Q: The target is an Hpt domain-containing protein from a Flavobacteriales bacterium: MQHHHTQLEQLRTLCNGDVERMKRYITMFLQGTPQVLEQMRADQVAGQLESLARNAHGLKPQAAYMGATVLNEQLQRLEQLGREGDLQGSVSALDECVRTHAAVMDELKALLDQL

The starting binder is this nanobody, numbered sequentially: QVQLVESGGGMVQPGGSLRLSCAASGFTFSKYHMSWVRRAPGKGPEWVSYISPDGGVTLYADSVKGRFTISRDNAKNTLYLQMNSLKPEDTALYYCARENFYGFLMDYWGQGTQVTVSS

Here is the predicted structure of the unmutated complex.
Amino acid sequence: MQHHHTQLEQLRTLCNGDVERMKRYITMFLQGTPQVLEQMRADQVAGQLESLARNAHGLKPQAAYMGATVLNEQLQRLEQLGREGDLQGSVSALDECVRTHAAVMDELKALLDQL
Amino acid sequence: QVQLVESGGGMVQPGGSLRLSCAASGFTFSKYHMSWVRRAPGKGPEWVSYISPDGGVTLYADSVKGRFTISRDNAKNTLYLQMNSLKPEDTALYYCARENFYGFLMDYWGQGTQVTVSS
């Protein structure tokens, strides 16, 4: 299976090769990250850019452990835009995160089934 | 002041059943991933079961799969573990634990409730 948006080597290392722990962390990503993105959009609409940046910051390690390098980079840019107060820039940056996140979700669901 | 208080432990014979409860307070329970962990005498902690914030997804360690059922009632801020077909190797102190979503670790544990399975 081709994996264009994820790579699980860092997660495997974090879990010391424990497949049950890997499944748990993938499941937590799948079940938790959509709500964080919904909150980030709500914060953006309300002009709460500090909260937006804080949530983008919190998601970067999870993206990194899933090997989601593109999503991680997009979150870093979004965090920076939030810290700078650039509301207009944050709109397109968050749109990019949402699209890449959807692709990451699809890959992780498939990988979870194979484990 | 996060608090997790386990209850429902006790002594049972092999093949028996127990239902554990965990009362949560001091945080928005419905937002958190939760797990049960156990510690048998002389052993380190062993993860037992996981449940997602809305209760829609559950995971189990192979040693308890098919015998234990995790559930939650978000309106009552309570986590449950139904334990059926208990075996002597299930003897342990059972803890409920809050998963730290961002750090991939359990950041708060209760004091535990003892389950003893013996003839």

A: Every structure and effect on binding discussed here comes from computation rather than experiment.

Q: Would you keep the binder's M106->F variant or drop it?

A: Drop it; predicted binding suffers badly. M106, in CDR3, only grazes the target's R24, and with phenylalanine there the binder has no reliable pose. So slight an original contact doesn't explain so large a loss.

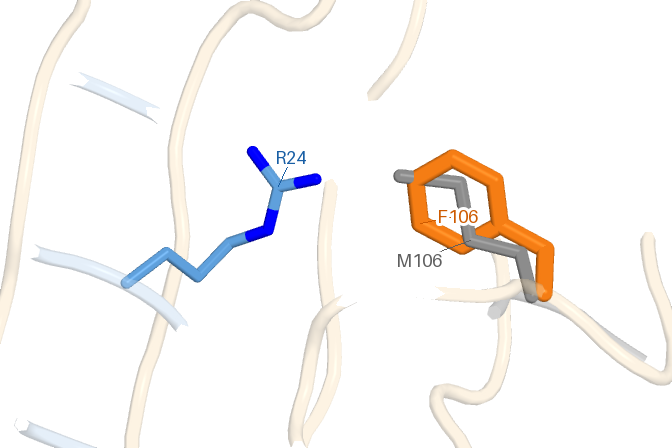
M106->F is overlaid on the earlier pose near target R24, with the old side chain gray, the new one orange and the target blue. The close-ups each come from a single predicted structure, whose polar contacts are dashed; the description keeps to bonds found in a majority of the models.

Q: True or false: with F104->I, the binder no longer binds as well as the baseline.

A: True, it is predicted to bind far less well. F104 in CDR3 rests against the target's L14, Y25, Q62, Y65 and M66, and makes a backbone hydrogen bond to Y25. The variant cannot be placed with confidence, perhaps because a smaller, branched side chain cannot cover this largely hydrophobic patch.

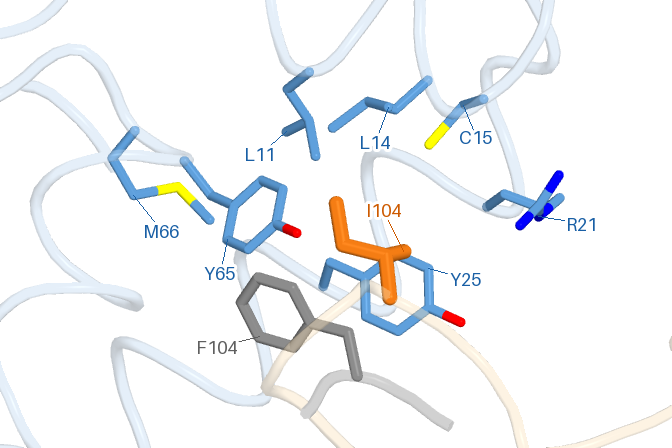
F104->I is shown with target residues including L14, Y25, Y65 and M66.

Q: Does the Y102->N variant lose or gain affinity?

A: It loses much of its computed affinity. Y102 in CDR3 lies against the target's G58, whereas asparagine leaves the pose uncertain. A helical glycine exposes a flat surface, which a broad ring probably covers better than a short amide.

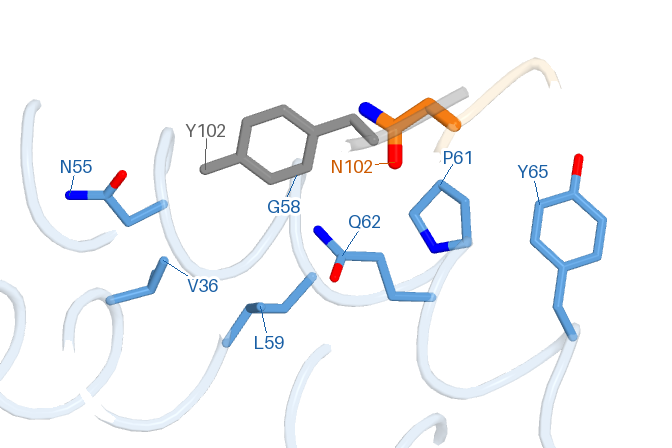
Y102->N is shown with target residues including V36, G58 and L59.

Q: After S52->N, does the binder hold the target more or less avidly?

A: Far less avidly, the prediction suggests. S52 in CDR2 sits against the target's Q31, and no convincing complex emerges with asparagine. There may be room only for a small side chain.

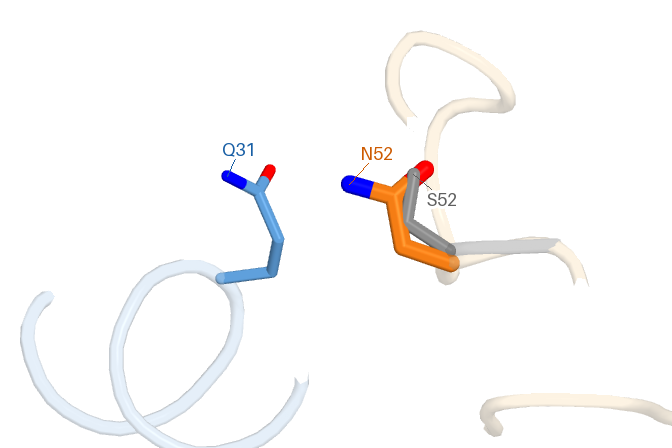
S52->N is overlaid on the earlier pose beside target Q31.

Q: What's the effect of Y50->N + M106->Q on binding?

A: Negative, and strongly so in the prediction. Y50 in CDR2 spans the target's R24, T27 and M28, while M106 just brushes R24. The variant has no dependable pose. Losing the tyrosine's broad surface is a plausible cause, but neither substitution is isolated.

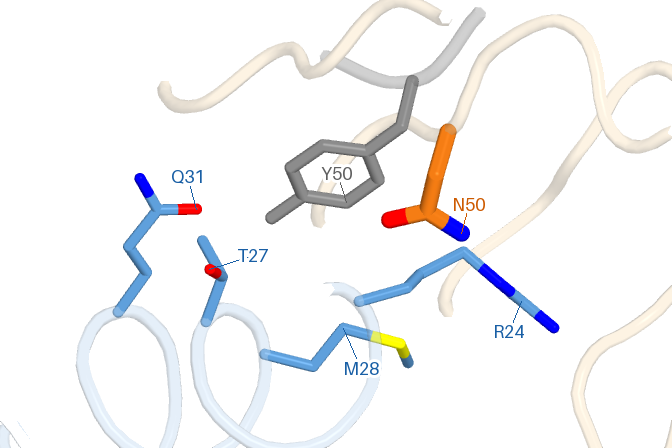
Y50->N is shown with target R24, T27, M28 and Q31.

Q: Does Y50->W + Y102->K bring about stronger binding than the baseline's?

A: No, modelled binding weakens sharply. The two tyrosines cover the target's R24, T27, M28 and G58, and their replacements leave the binder's position unresolved. Tryptophan may crowd its site, or lysine may be a poor stand-in for a ring. The starting design is still the baseline.

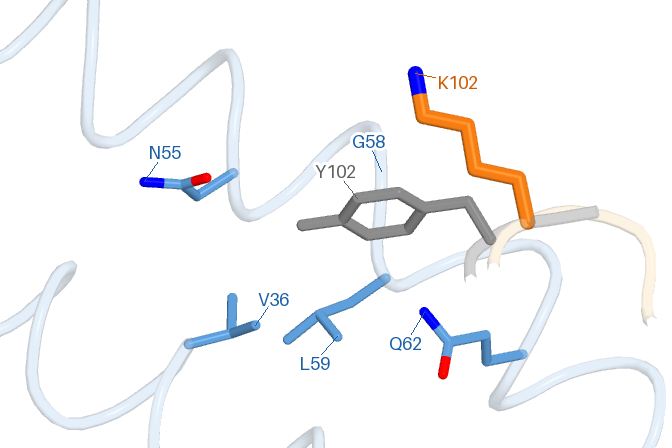
Y102->K is shown with target V36, N55, G58, L59 and Q62.

Q: Would you keep or drop L105->G?

A: Keep it; predicted binding improves greatly, and this becomes the baseline. L105 in CDR3 hardly reaches the target's Y25. Glycine makes a backbone hydrogen bond to that tyrosine, while F104 gives up its own. Since one bond replaces another, the benefit may come from shedding bulk and letting the loop settle more comfortably.

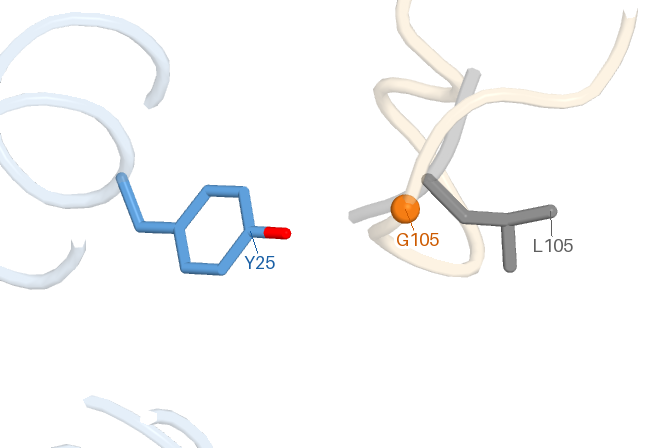
L105->G is shown beside target Y25.

Q: True or false: F104->P leaves the binder binding less well than this baseline.

A: True, far less well by the prediction. Proline retains the target's L14 and Y65 but loses Y25 and Q62, and the binder's F101 comes away from target M28. Its small ring covers less surface, and its constrained backbone may distort the loop.

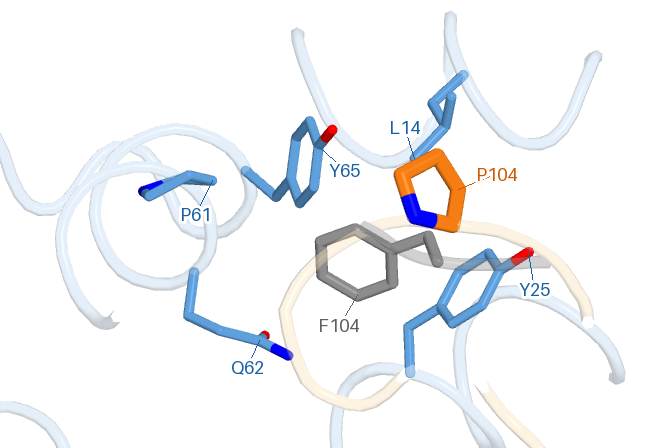
F104->P is shown with target L14, Y25, P61, Q62 and Y65.

Q: Does Y102->W + M106->F lose or gain affinity relative to the baseline?

A: It gains predicted affinity, and both substitutions carry forward. W102 keeps the target's G58 and reaches V36, which the binder's F101 now touches too. F106, like methionine, only skims target R24. The larger ring at 102 plausibly extends the hydrophobic packing, but the credit belongs to the pair. M106->F alone fares badly in the starting design, so its effect may depend on its neighbours.

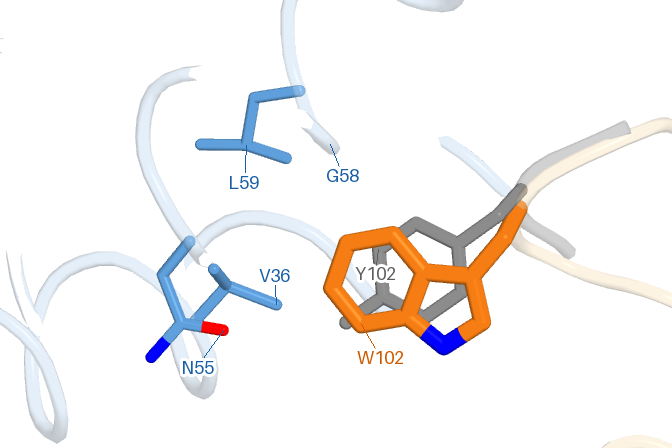
Y102->W is shown with target V36, N55, G58 and L59.

Q: After V57->S + W102->F, is binding more or less avid?

A: Less avid, as modelled. In CDR2, S57 keeps valine's contact with the target's Q31 and adds a hydrogen bond to it. F102 still meets target V36 and G58, but the binder's F101 loses V36. An exposed hydrogen bond competes with water and may not repay reduced packing, though either substitution could be responsible.

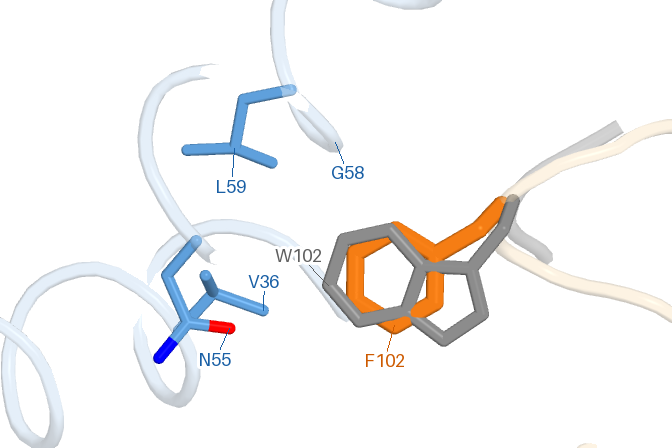
W102->F is shown with target V36, N55, G58 and L59.

Q: What's the effect of F104->P on the current baseline?

A: Negative; computed binding falls. Proline again holds the target's L14 and Y65 while giving up Y25 and Q62. The penalty is milder than before, possibly because the binder's F101 keeps its contact with target M28.

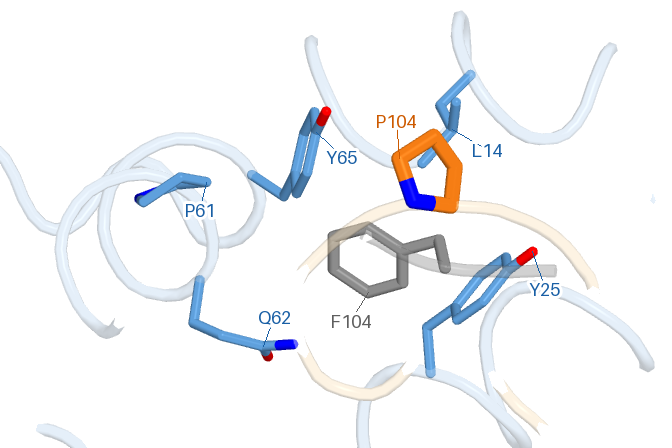
F104->P is shown among target L14, Y25, P61, Q62 and Y65.

Q: Does G105->V make binding stronger?

A: No, predicted binding becomes much weaker. Glycine's backbone hydrogen-bonds to the target's Y25, while the valine variant finds no trustworthy pose. Together with the leucine comparison, this suggests that the loop needs glycine's small size or backbone freedom.

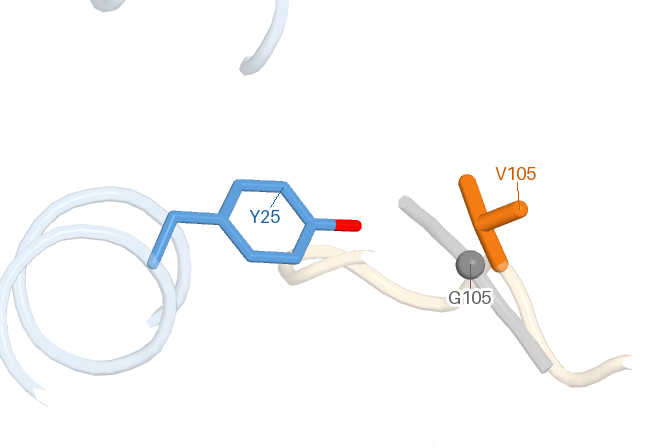
G105->V is overlaid on the earlier pose beside target Y25.

Q: Is H33->Y + W102->Y one to keep or to drop?

A: Drop it; binding is expected to suffer heavily. H33 in CDR1 leans on the target's M28 and Q31, and W102 on V36 and G58. The variant's placement is uncertain. Earlier baselines accommodate tyrosine at 102, which casts suspicion on crowding at 33, but that substitution is not isolated.

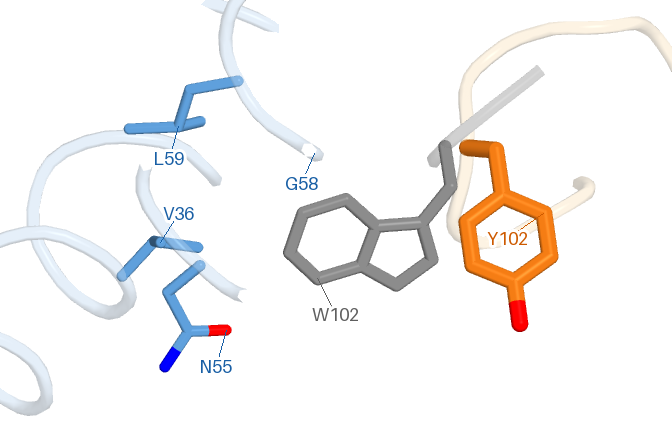
W102->Y is overlaid on the earlier pose with target V36, N55, G58 and L59.

Q: True or false: with F101->L, binding falls short of the baseline's.

A: True, by a wide predicted margin. F101 in CDR3 nestles among the target's M28, G32, T33, V36, L59 and Q62. Leucine retains only the backbone hydrogen bond to Q62, and the binder's W102 loses V36. Hydrophobicity alone seems insufficient; this pocket between helices probably needs the ring's reach and shape.

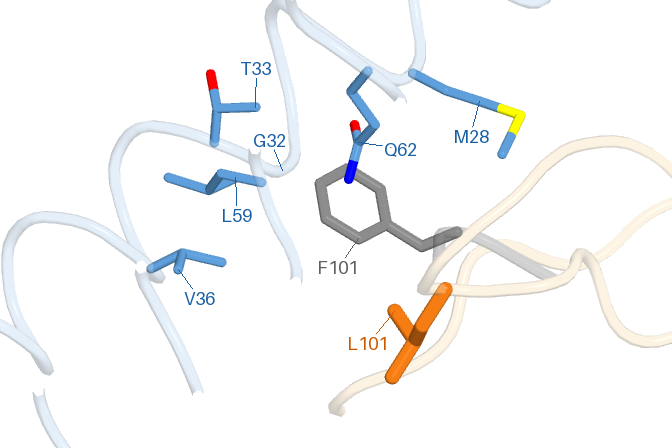
F101->L is shown with target M28, G32, T33, V36, L59 and Q62.

Q: Does V57->N gain affinity or lose it?

A: It loses a great deal of modelled affinity. Both valine and asparagine lie against the target's Q31, so the contacts don't account for the difference. A nonpolar side chain may suit this spot better.

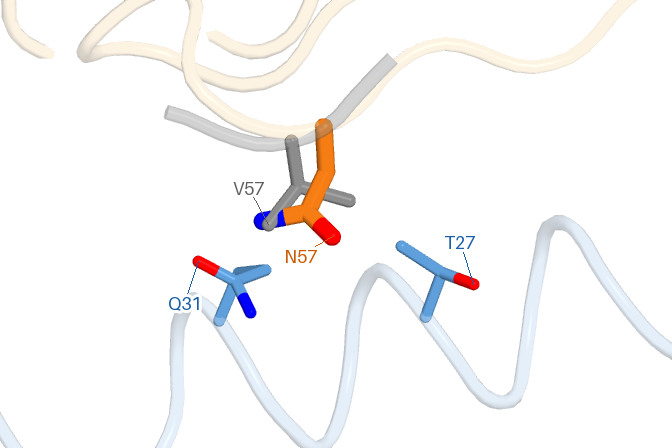
V57->N is shown with target T27 and Q31.

Q: With S52->V + V57->H, does the binder bind more or less avidly?

A: Much less avidly, according to the prediction. Both original residues touch the target's Q31, and the variant has no well-defined pose. Two larger side chains may crowd that glutamine, though their effects can't be separated.

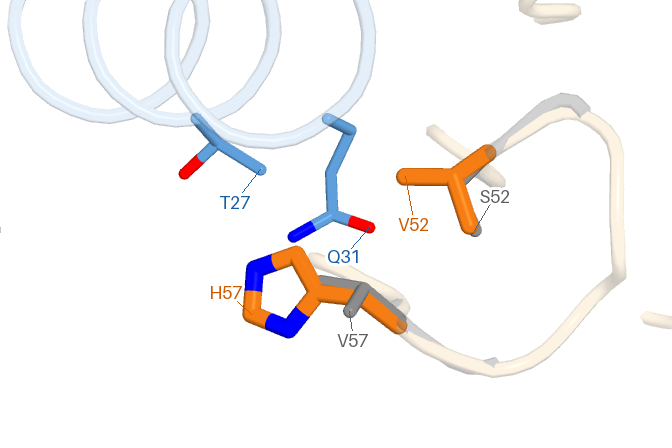
S52->V + V57->H is overlaid on the earlier pose with target T27 and Q31.

Q: What's the verdict on F101->P?

A: Negative, with a large computed loss. The backbone hydrogen bond to the target's Q62 survives, but the phenylalanine's packing disappears. The binder's W102 also loses target V36, and F104 loses Q62. As with leucine, removing this aromatic ring seems to unsettle its neighbours.

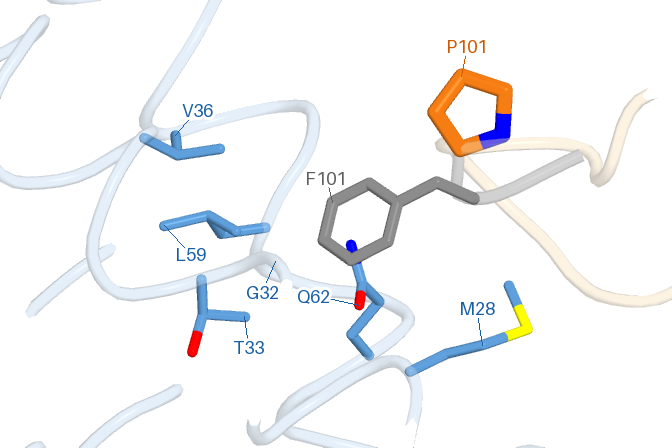
F101->P is shown with target M28, G32, T33, V36, L59 and Q62.

Q: Does G103->R give stronger binding than the baseline?

A: Yes, stronger binding is predicted, and this becomes the baseline. Neither residue at this CDR3 position touches the target consistently. However, the binder's W102 gains target L59, and F104 gains M28 and M66 while losing L14. The effect looks indirect: replacing a flexible glycine may reshape the loop and reseat the flanking rings.

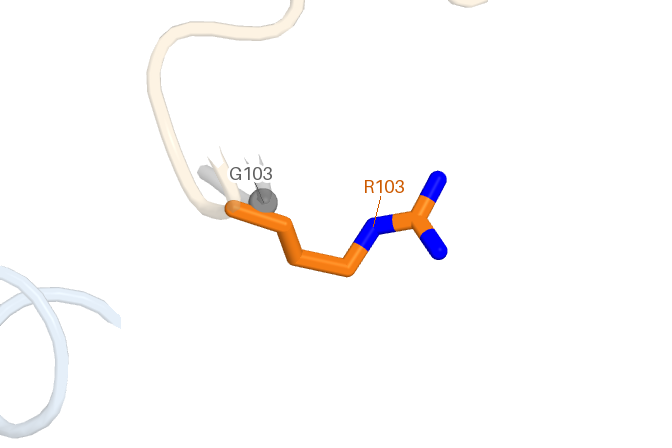
G103->R is shown with no target residue close enough to be drawn.

Q: Would you keep V57->Y + G105->T or drop it?

A: Drop it; predicted binding suffers. Y57 adds the target's T27 to the Q31 contact. G105 only brushes target Y25 in this baseline, and T105 makes no lasting contact, although F104 regains its backbone hydrogen bond to Y25. Branched threonine might strain the loop, but either substitution could be at fault. Added contacts do not guarantee a better design.

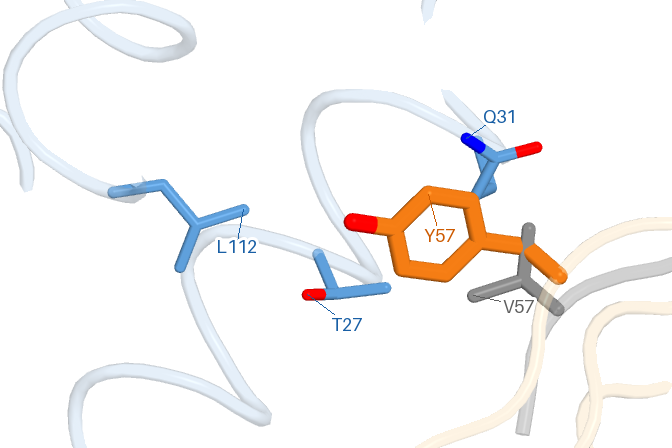
V57->Y is shown with target T27, Q31 and L112.

Q: Which design comes out best overall?

A: The one carrying Y102->W + G103->R + L105->G + M106->F. It is predicted to bind far better than the start, with a confidently modelled interface. Its sequence is: QVQLVESGGGMVQPGGSLRLSCAASGFTFSKYHMSWVRRAPGKGPEWVSYISPDGGVTLYADSVKGRFTISRDNAKNTLYLQMNSLKPEDTALYYCARENFWRFGFDYWGQGTQVTVSS

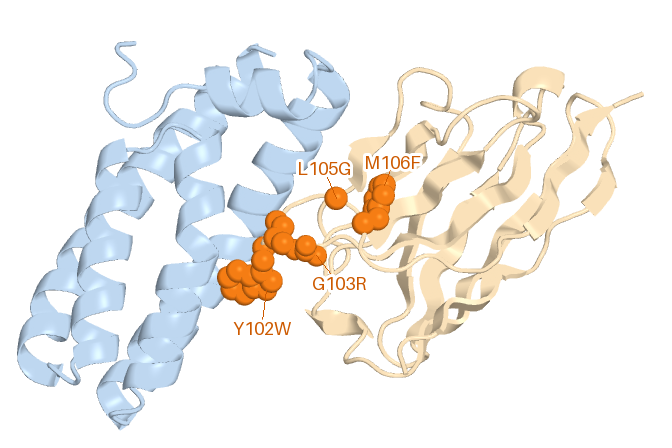
The whole final complex is shown with the target pale blue, the binder pale orange and the side chains that differ from the start as orange spheres.

Q: What does this target want from a binder?

A: The predictions favor aromatic CDR3 side chains against its helices. Phenylalanine at 101 fills the pocket around target M28, V36 and L59. Tryptophan at 102 covers target V36, G58 and L59, though its gain comes paired with F106. Phenylalanine at 104 meets target Y25, M28, Q62, Y65 and M66. Glycine at 105 and arginine at 103 appear to help by positioning these rings.

Along the target's stretch from E20 to Q31, the favored design keeps H33, aromatic Y50, small S52 and nonpolar V57. The binder's W47 and L59 also pack there, its E99 forms a salt bridge with target R24, and its D62 makes a backbone hydrogen bond to target E20 despite their like charges, though no variant probes those four positions.

The predictions argue against nonaromatic residues at 101, 102 or 104, bulk at 52 or 105, and small polar side chains at 57.